The target is an integrase zinc-binding domain-containing protein from Nostocales, and the sequence used here may be a single domain of it. Its binding site is mostly helical, with a strip of nonpolar side chains bordered by charged ones.

Target sequence: MSEQHLEVLSIKRSHDSSDGSLLQFLREHEKKISGRGLTKIVLNTLRTYWWPNVLKRQGADKNTLEIAVMYSVSHLEIQISLLKHLLK

Starting binder, a 90-residue minibinder: SEEAMVEMFKIAIKKVIKRAKKTGDKDLKEVGDILKDMKKAFKKGDDDEILKQLKKLVKVLRDADFSVETLILDFNNLNDYEEEYLKYLQ

Helix 3 of the binder lies along target I67, M70 and S74, while helix 4 covers target I78, L82 and H85 and extends to R47. All structures and binding outcomes here are computed predictions, not measurements. Each candidate is made from the working design, the best so far, and compared with it.

With D74L/L86I introduced in helix 4, the predicted affinity of the binder rises. Binder I86 keeps the leucine's contact with target R47 and adds W51, while L74 grazes target I78, where the aspartate had no steady partner. Better nonpolar coverage may explain the gain, though neither mutation is tested alone. Both enter the working design.

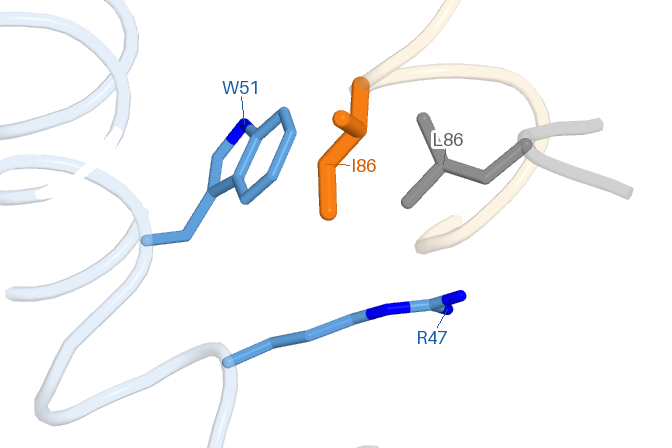
L86I beside target R47 and W51, with the old binder overlaid on the new pose, the old side chain gray, the new one orange and target residues blue. Dashes in these pictures mark polar contacts in a single prediction; a bond that most other predictions lack is treated as absent in the text.

Binding is evaluated for L54K/D65N, which is predicted to hurt it greatly. Binder L54 in helix 3 had rested against target I67, M70 and Y71, whereas loop residue D65 only brushed target K88. The candidate cannot be placed reliably on the target. Burying a charge at position 54 is the likely cause, although D65N may contribute.

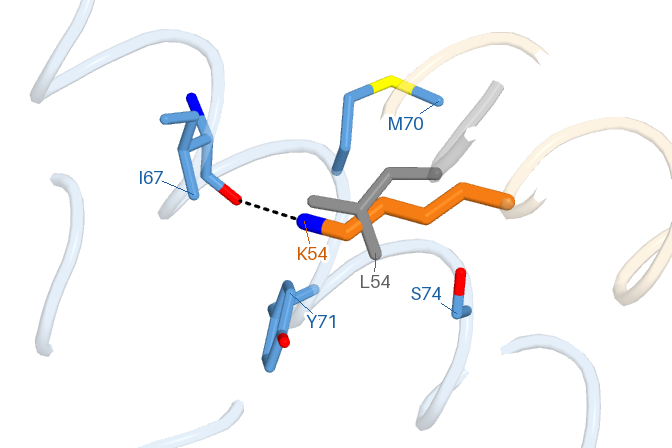
L54K with target I67, M70, Y71 and S74.

With L61Q/E82Y in place, modelled binding is about the same as for the working design. In helix 3, binder Q61 stays against target I78 and hydrogen bonds to S74, which the leucine simply touched. In helix 4, Y82 leaves target N44, keeps R47, and adds W51, Y71 and hydrogen bonds to S72 and the A68 backbone. The extra contacts bring no clear benefit, and neither mutation is kept.

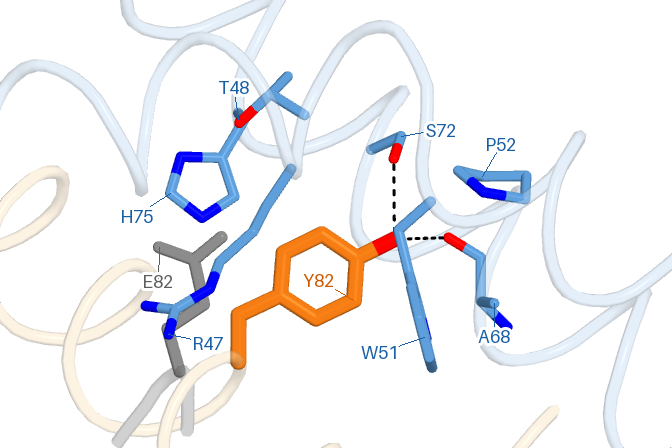
E82Y among target R47, W51, A68 and S72.

For F66M/L89I, the computed verdict is weaker binding. Binder loop position 66 bonds to target H85 through its backbone, which methionine does too. At position 89 in helix 4, isoleucine loses the leucine's hold on target I67 and A68, the more plausible source of the decline.

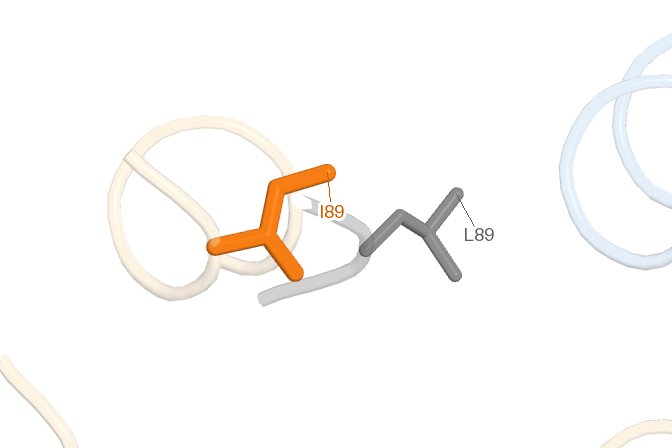
L89I, with the old binder overlaid on the new pose and no target residue near enough to draw.

With E82T introduced, predicted affinity holds steady. The shorter, neutral threonine keeps target R47 and exchanges contact with N44 for a hydrogen bond to Y71. The trade appears even, and the binder retains E82.

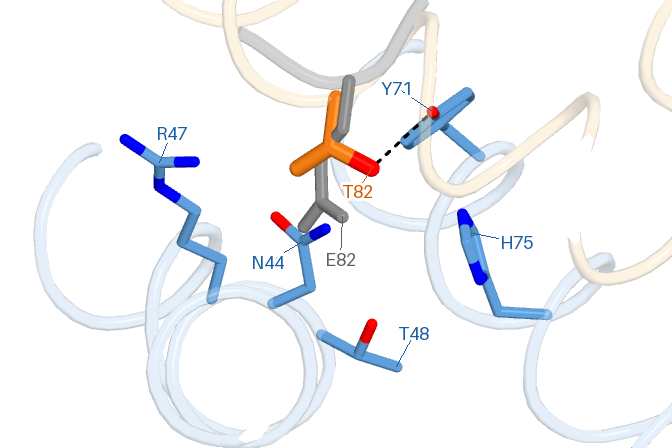
E82T near target N44, R47 and Y71.

Binding is next evaluated for N79E, which neither helps nor hurts in the prediction. Binder N79 in helix 4 already touches target N44, and glutamate adds a hydrogen bond to it and a contact with R36. Polar contacts compete with water, which may limit their value. The mutation is set aside.

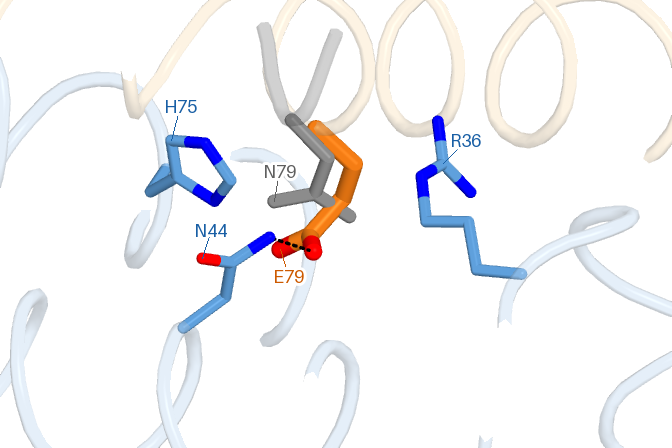
N79E near target R36, N44 and H75.

With F75R in place, predicted binding is stronger than for the working design. The phenylalanine in helix 4 lay against target I78. Arginine instead runs along target L82 and forms a salt bridge with E30, and elsewhere binder E83 pairs with target R36. A long side chain with a charged tip seems to suit this border between nonpolar and acidic surface. R75 is carried forward.

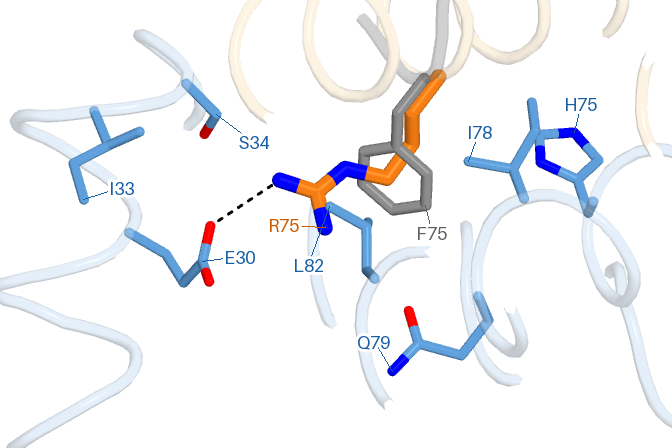
F75R with target E30, I78 and L82.

The computed verdict on L74R/Y81F is that binding worsens. Binder position 74 only skims target I78 with either side chain, while F81, also in helix 4, stays against target Y71 but lacks the hydroxyl that bonded to it. Either the lost bond or a new positive charge beside binder R75 could be responsible.

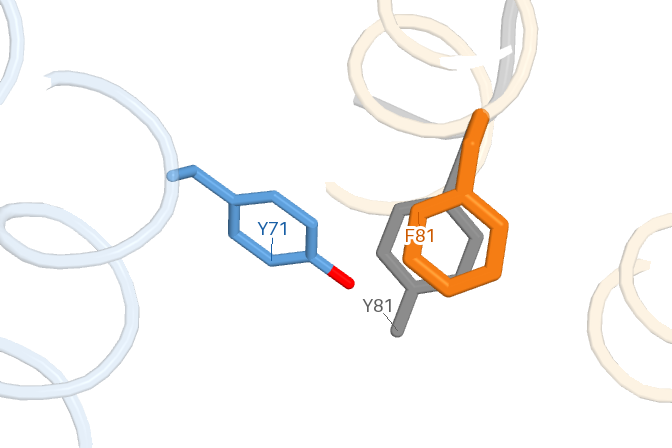
Y81F beside target Y71.

With V68S/E82Y introduced, modelled affinity is essentially unchanged. Serine preserves the valine's contact with target H85. Binder Y82 trades the glutamate's hydrogen bond to target H75 for one to S72 and rests against R47, W51 and Y71, but binder E83 loses its salt bridge. Gains and losses may cancel, and the working design stands.

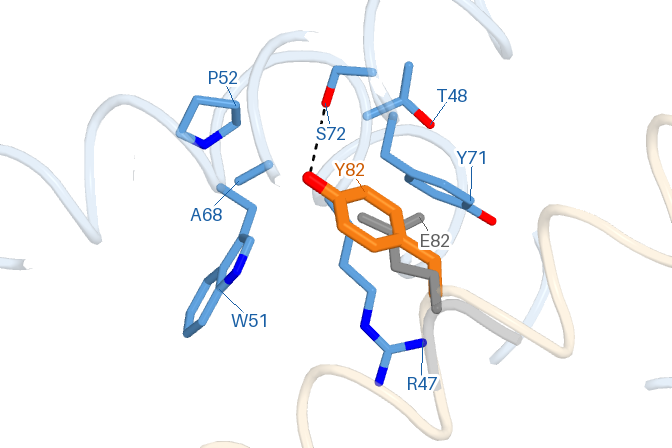
E82Y with target R47, W51, Y71 and S72.

Evaluation of R75W/L78N predicts neither help nor harm to binding. Binder W75 gives up the salt bridge with target E30 and spreads over S34, R36 and I78. Binder N78 replaces much of the leucine's packing with hydrogen bonds to target S74 and H75. This different arrangement of helix 4 contacts seems to serve equally well, but it is not adopted.

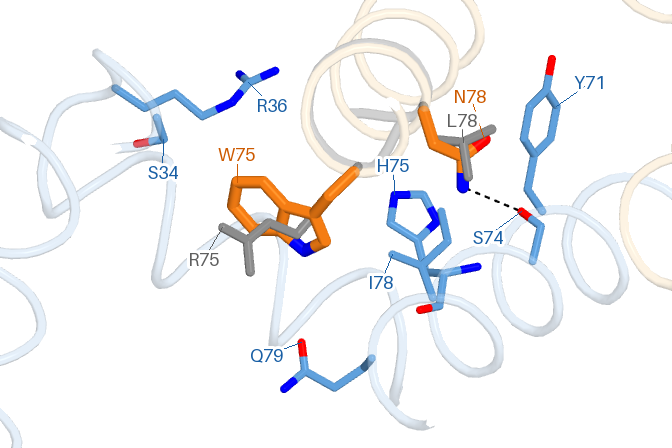
R75W/L78N with target S34, R36, S74, H75 and I78.

With L57N/F66N in place, expected binding matches that of the working design. Binder position 57 in helix 3 has only a glancing contact with target S74 before and after, and N66 maintains the backbone bond to target H85. Neither original side chain appears essential, though both stay.

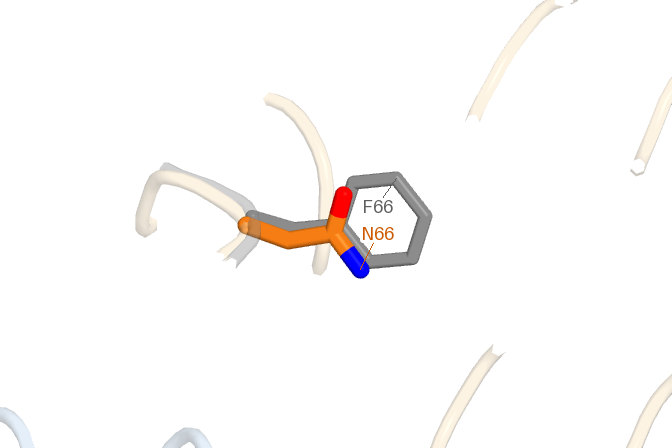
F66N, with no target residue close enough to show.

For D80K/Y81F, the verdict is steady predicted binding. Reversing the charge at binder position 80 removes a salt bridge with target R36, and F81 loses the hydrogen bond and most of the contact with target Y71. The pair is not kept, but its tolerance hints that L74R was the costlier half of L74R/Y81F.

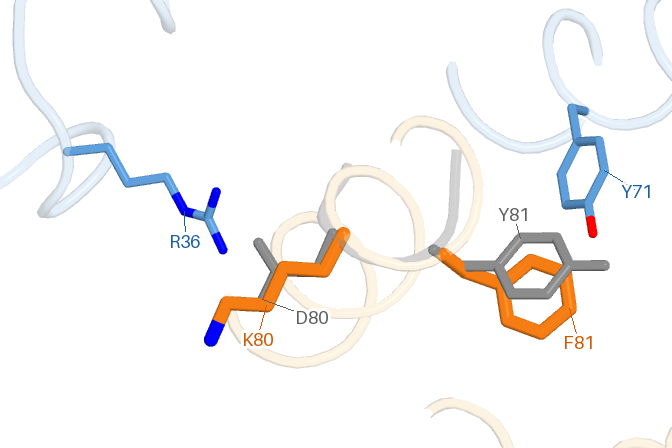
D80K/Y81F with target R36 and Y71.

With N79L introduced, computed affinity stays level. The asparagine touched target R36 and N44 and hydrogen bonded to H75, whereas leucine leans on H75 and bonds to it through the backbone. Since glutamate was also tolerated, binder position 79 looks permissive. It remains asparagine.

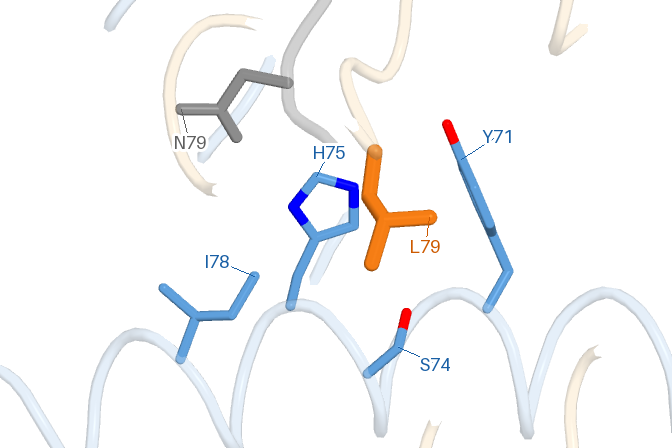
N79L near target Y71, S74, H75 and I78, with the old binder overlaid on the new pose.

Binding is evaluated for I50Y/V68F, which is predicted to help. Binder Y50 in helix 3 keeps the contact with target I67 and adds a hydrogen bond to Y71. In helix 4, F68 reaches target L82 as well as the H85 that valine touched. Either larger side chain could supply the gain, and both join the working design.

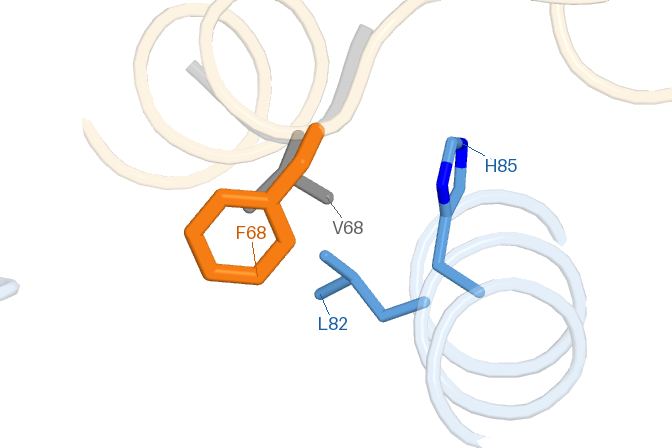
V68F beside target L82 and H85.

With L51Y/D65R in place, modelled binding is comparable to that of the working design. Binder Y51 covers the same target E66, I67 and M70 as leucine, while R65 loses the aspartate's salt bridge with target K88. Neither is retained. That D65 can be replaced here strengthens the suspicion that L54K caused the earlier large drop.

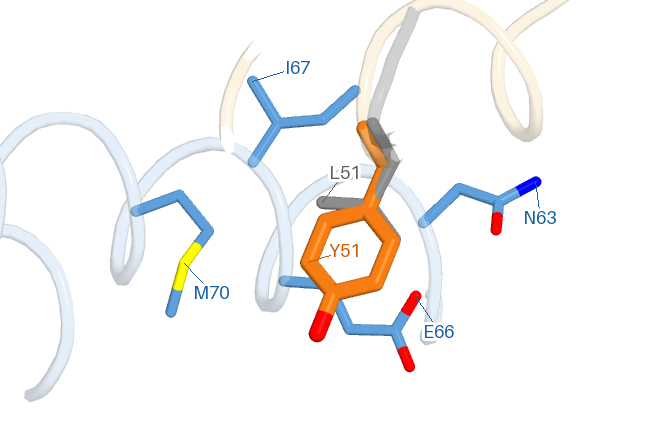
L51Y with target N63, E66, I67 and M70.

The predicted verdict for Y50D/N76T is poorer binding. Binder D50 loses the hydrogen bond to target Y71 and scarcely reaches I67, while T76 in helix 4 gives up target S34 for a faint contact with R36. A short, charged side chain probably fits poorly beside I67, although the two effects cannot be separated.

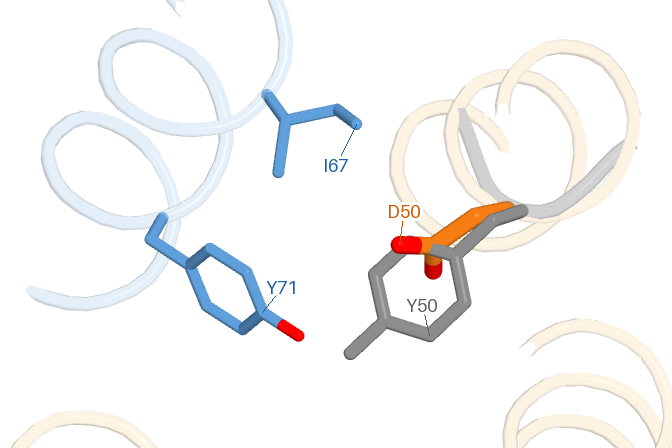
Y50D beside target I67 and Y71.

With F68V/Y81L introduced, predicted affinity rises. Binder V68 keeps target H85 but releases L82, and L81 makes less contact with target Y71 than tyrosine did, so the local contacts do not explain the gain. Helix 4 may settle differently, since binder L71 regains target I78 and binder N76 bonds to the backbone of target S34. Both mutations are kept, and the return to valine suggests that Y50 was the useful half of I50Y/V68F.

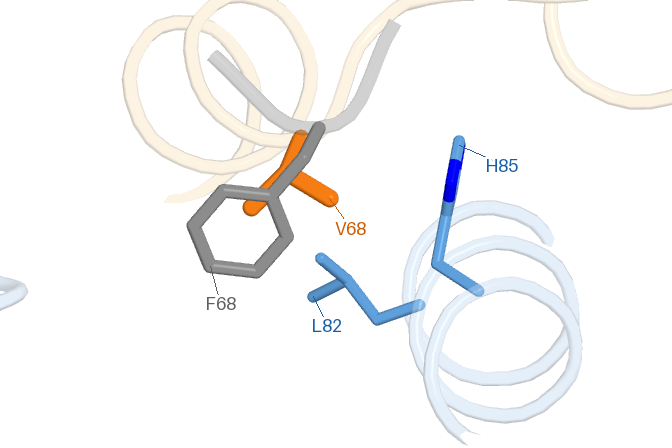
F68V beside target L82 and H85.

The best design overall carries I50Y/D74L/F75R/Y81L/L86I. It is predicted to bind far better than the start, with a confidently modelled interface.

Final sequence: SEEAMVEMFKIAIKKVIKRAKKTGDKDLKEVGDILKDMKKAFKKGDDDEYLKQLKKLVKVLRDADFSVETLILLRNNLNDLEEEYIKYLQ

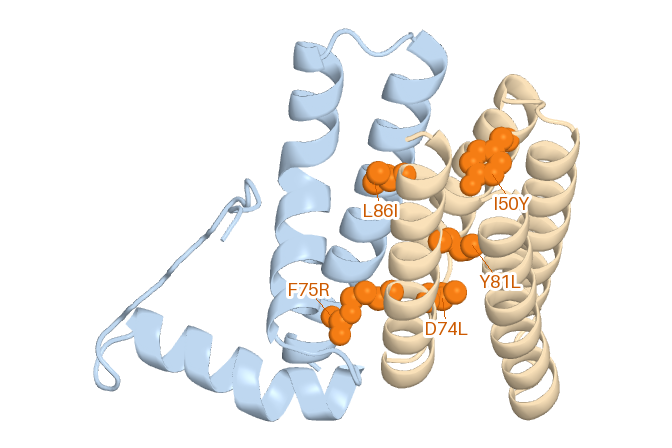
The final complex, with the target pale blue, the binder pale orange and side chains that differ from the start as orange spheres.

The predictions favor a binder that covers the target's nonpolar strip, from I67 and M70 to I78 and L82, with aliphatic side chains such as binder L54, V58 and L71. Around this core they favor tyrosine at binder position 50, against target I67 and Y71, and arginine at 75, reaching target E30. Binder L74 with I86, and V68 with L81, are supported as pairs. Binder positions 79 and 82 accept varied chemistry, position 66 contributes through its backbone, and the salt bridges from 65 and 80 appear dispensable. The changes to avoid, each inferred from a double mutation, are lysine at 54, aspartate at 50, arginine at 74 and isoleucine at 89, and the first three share the feature of placing a charge in or beside the nonpolar strip.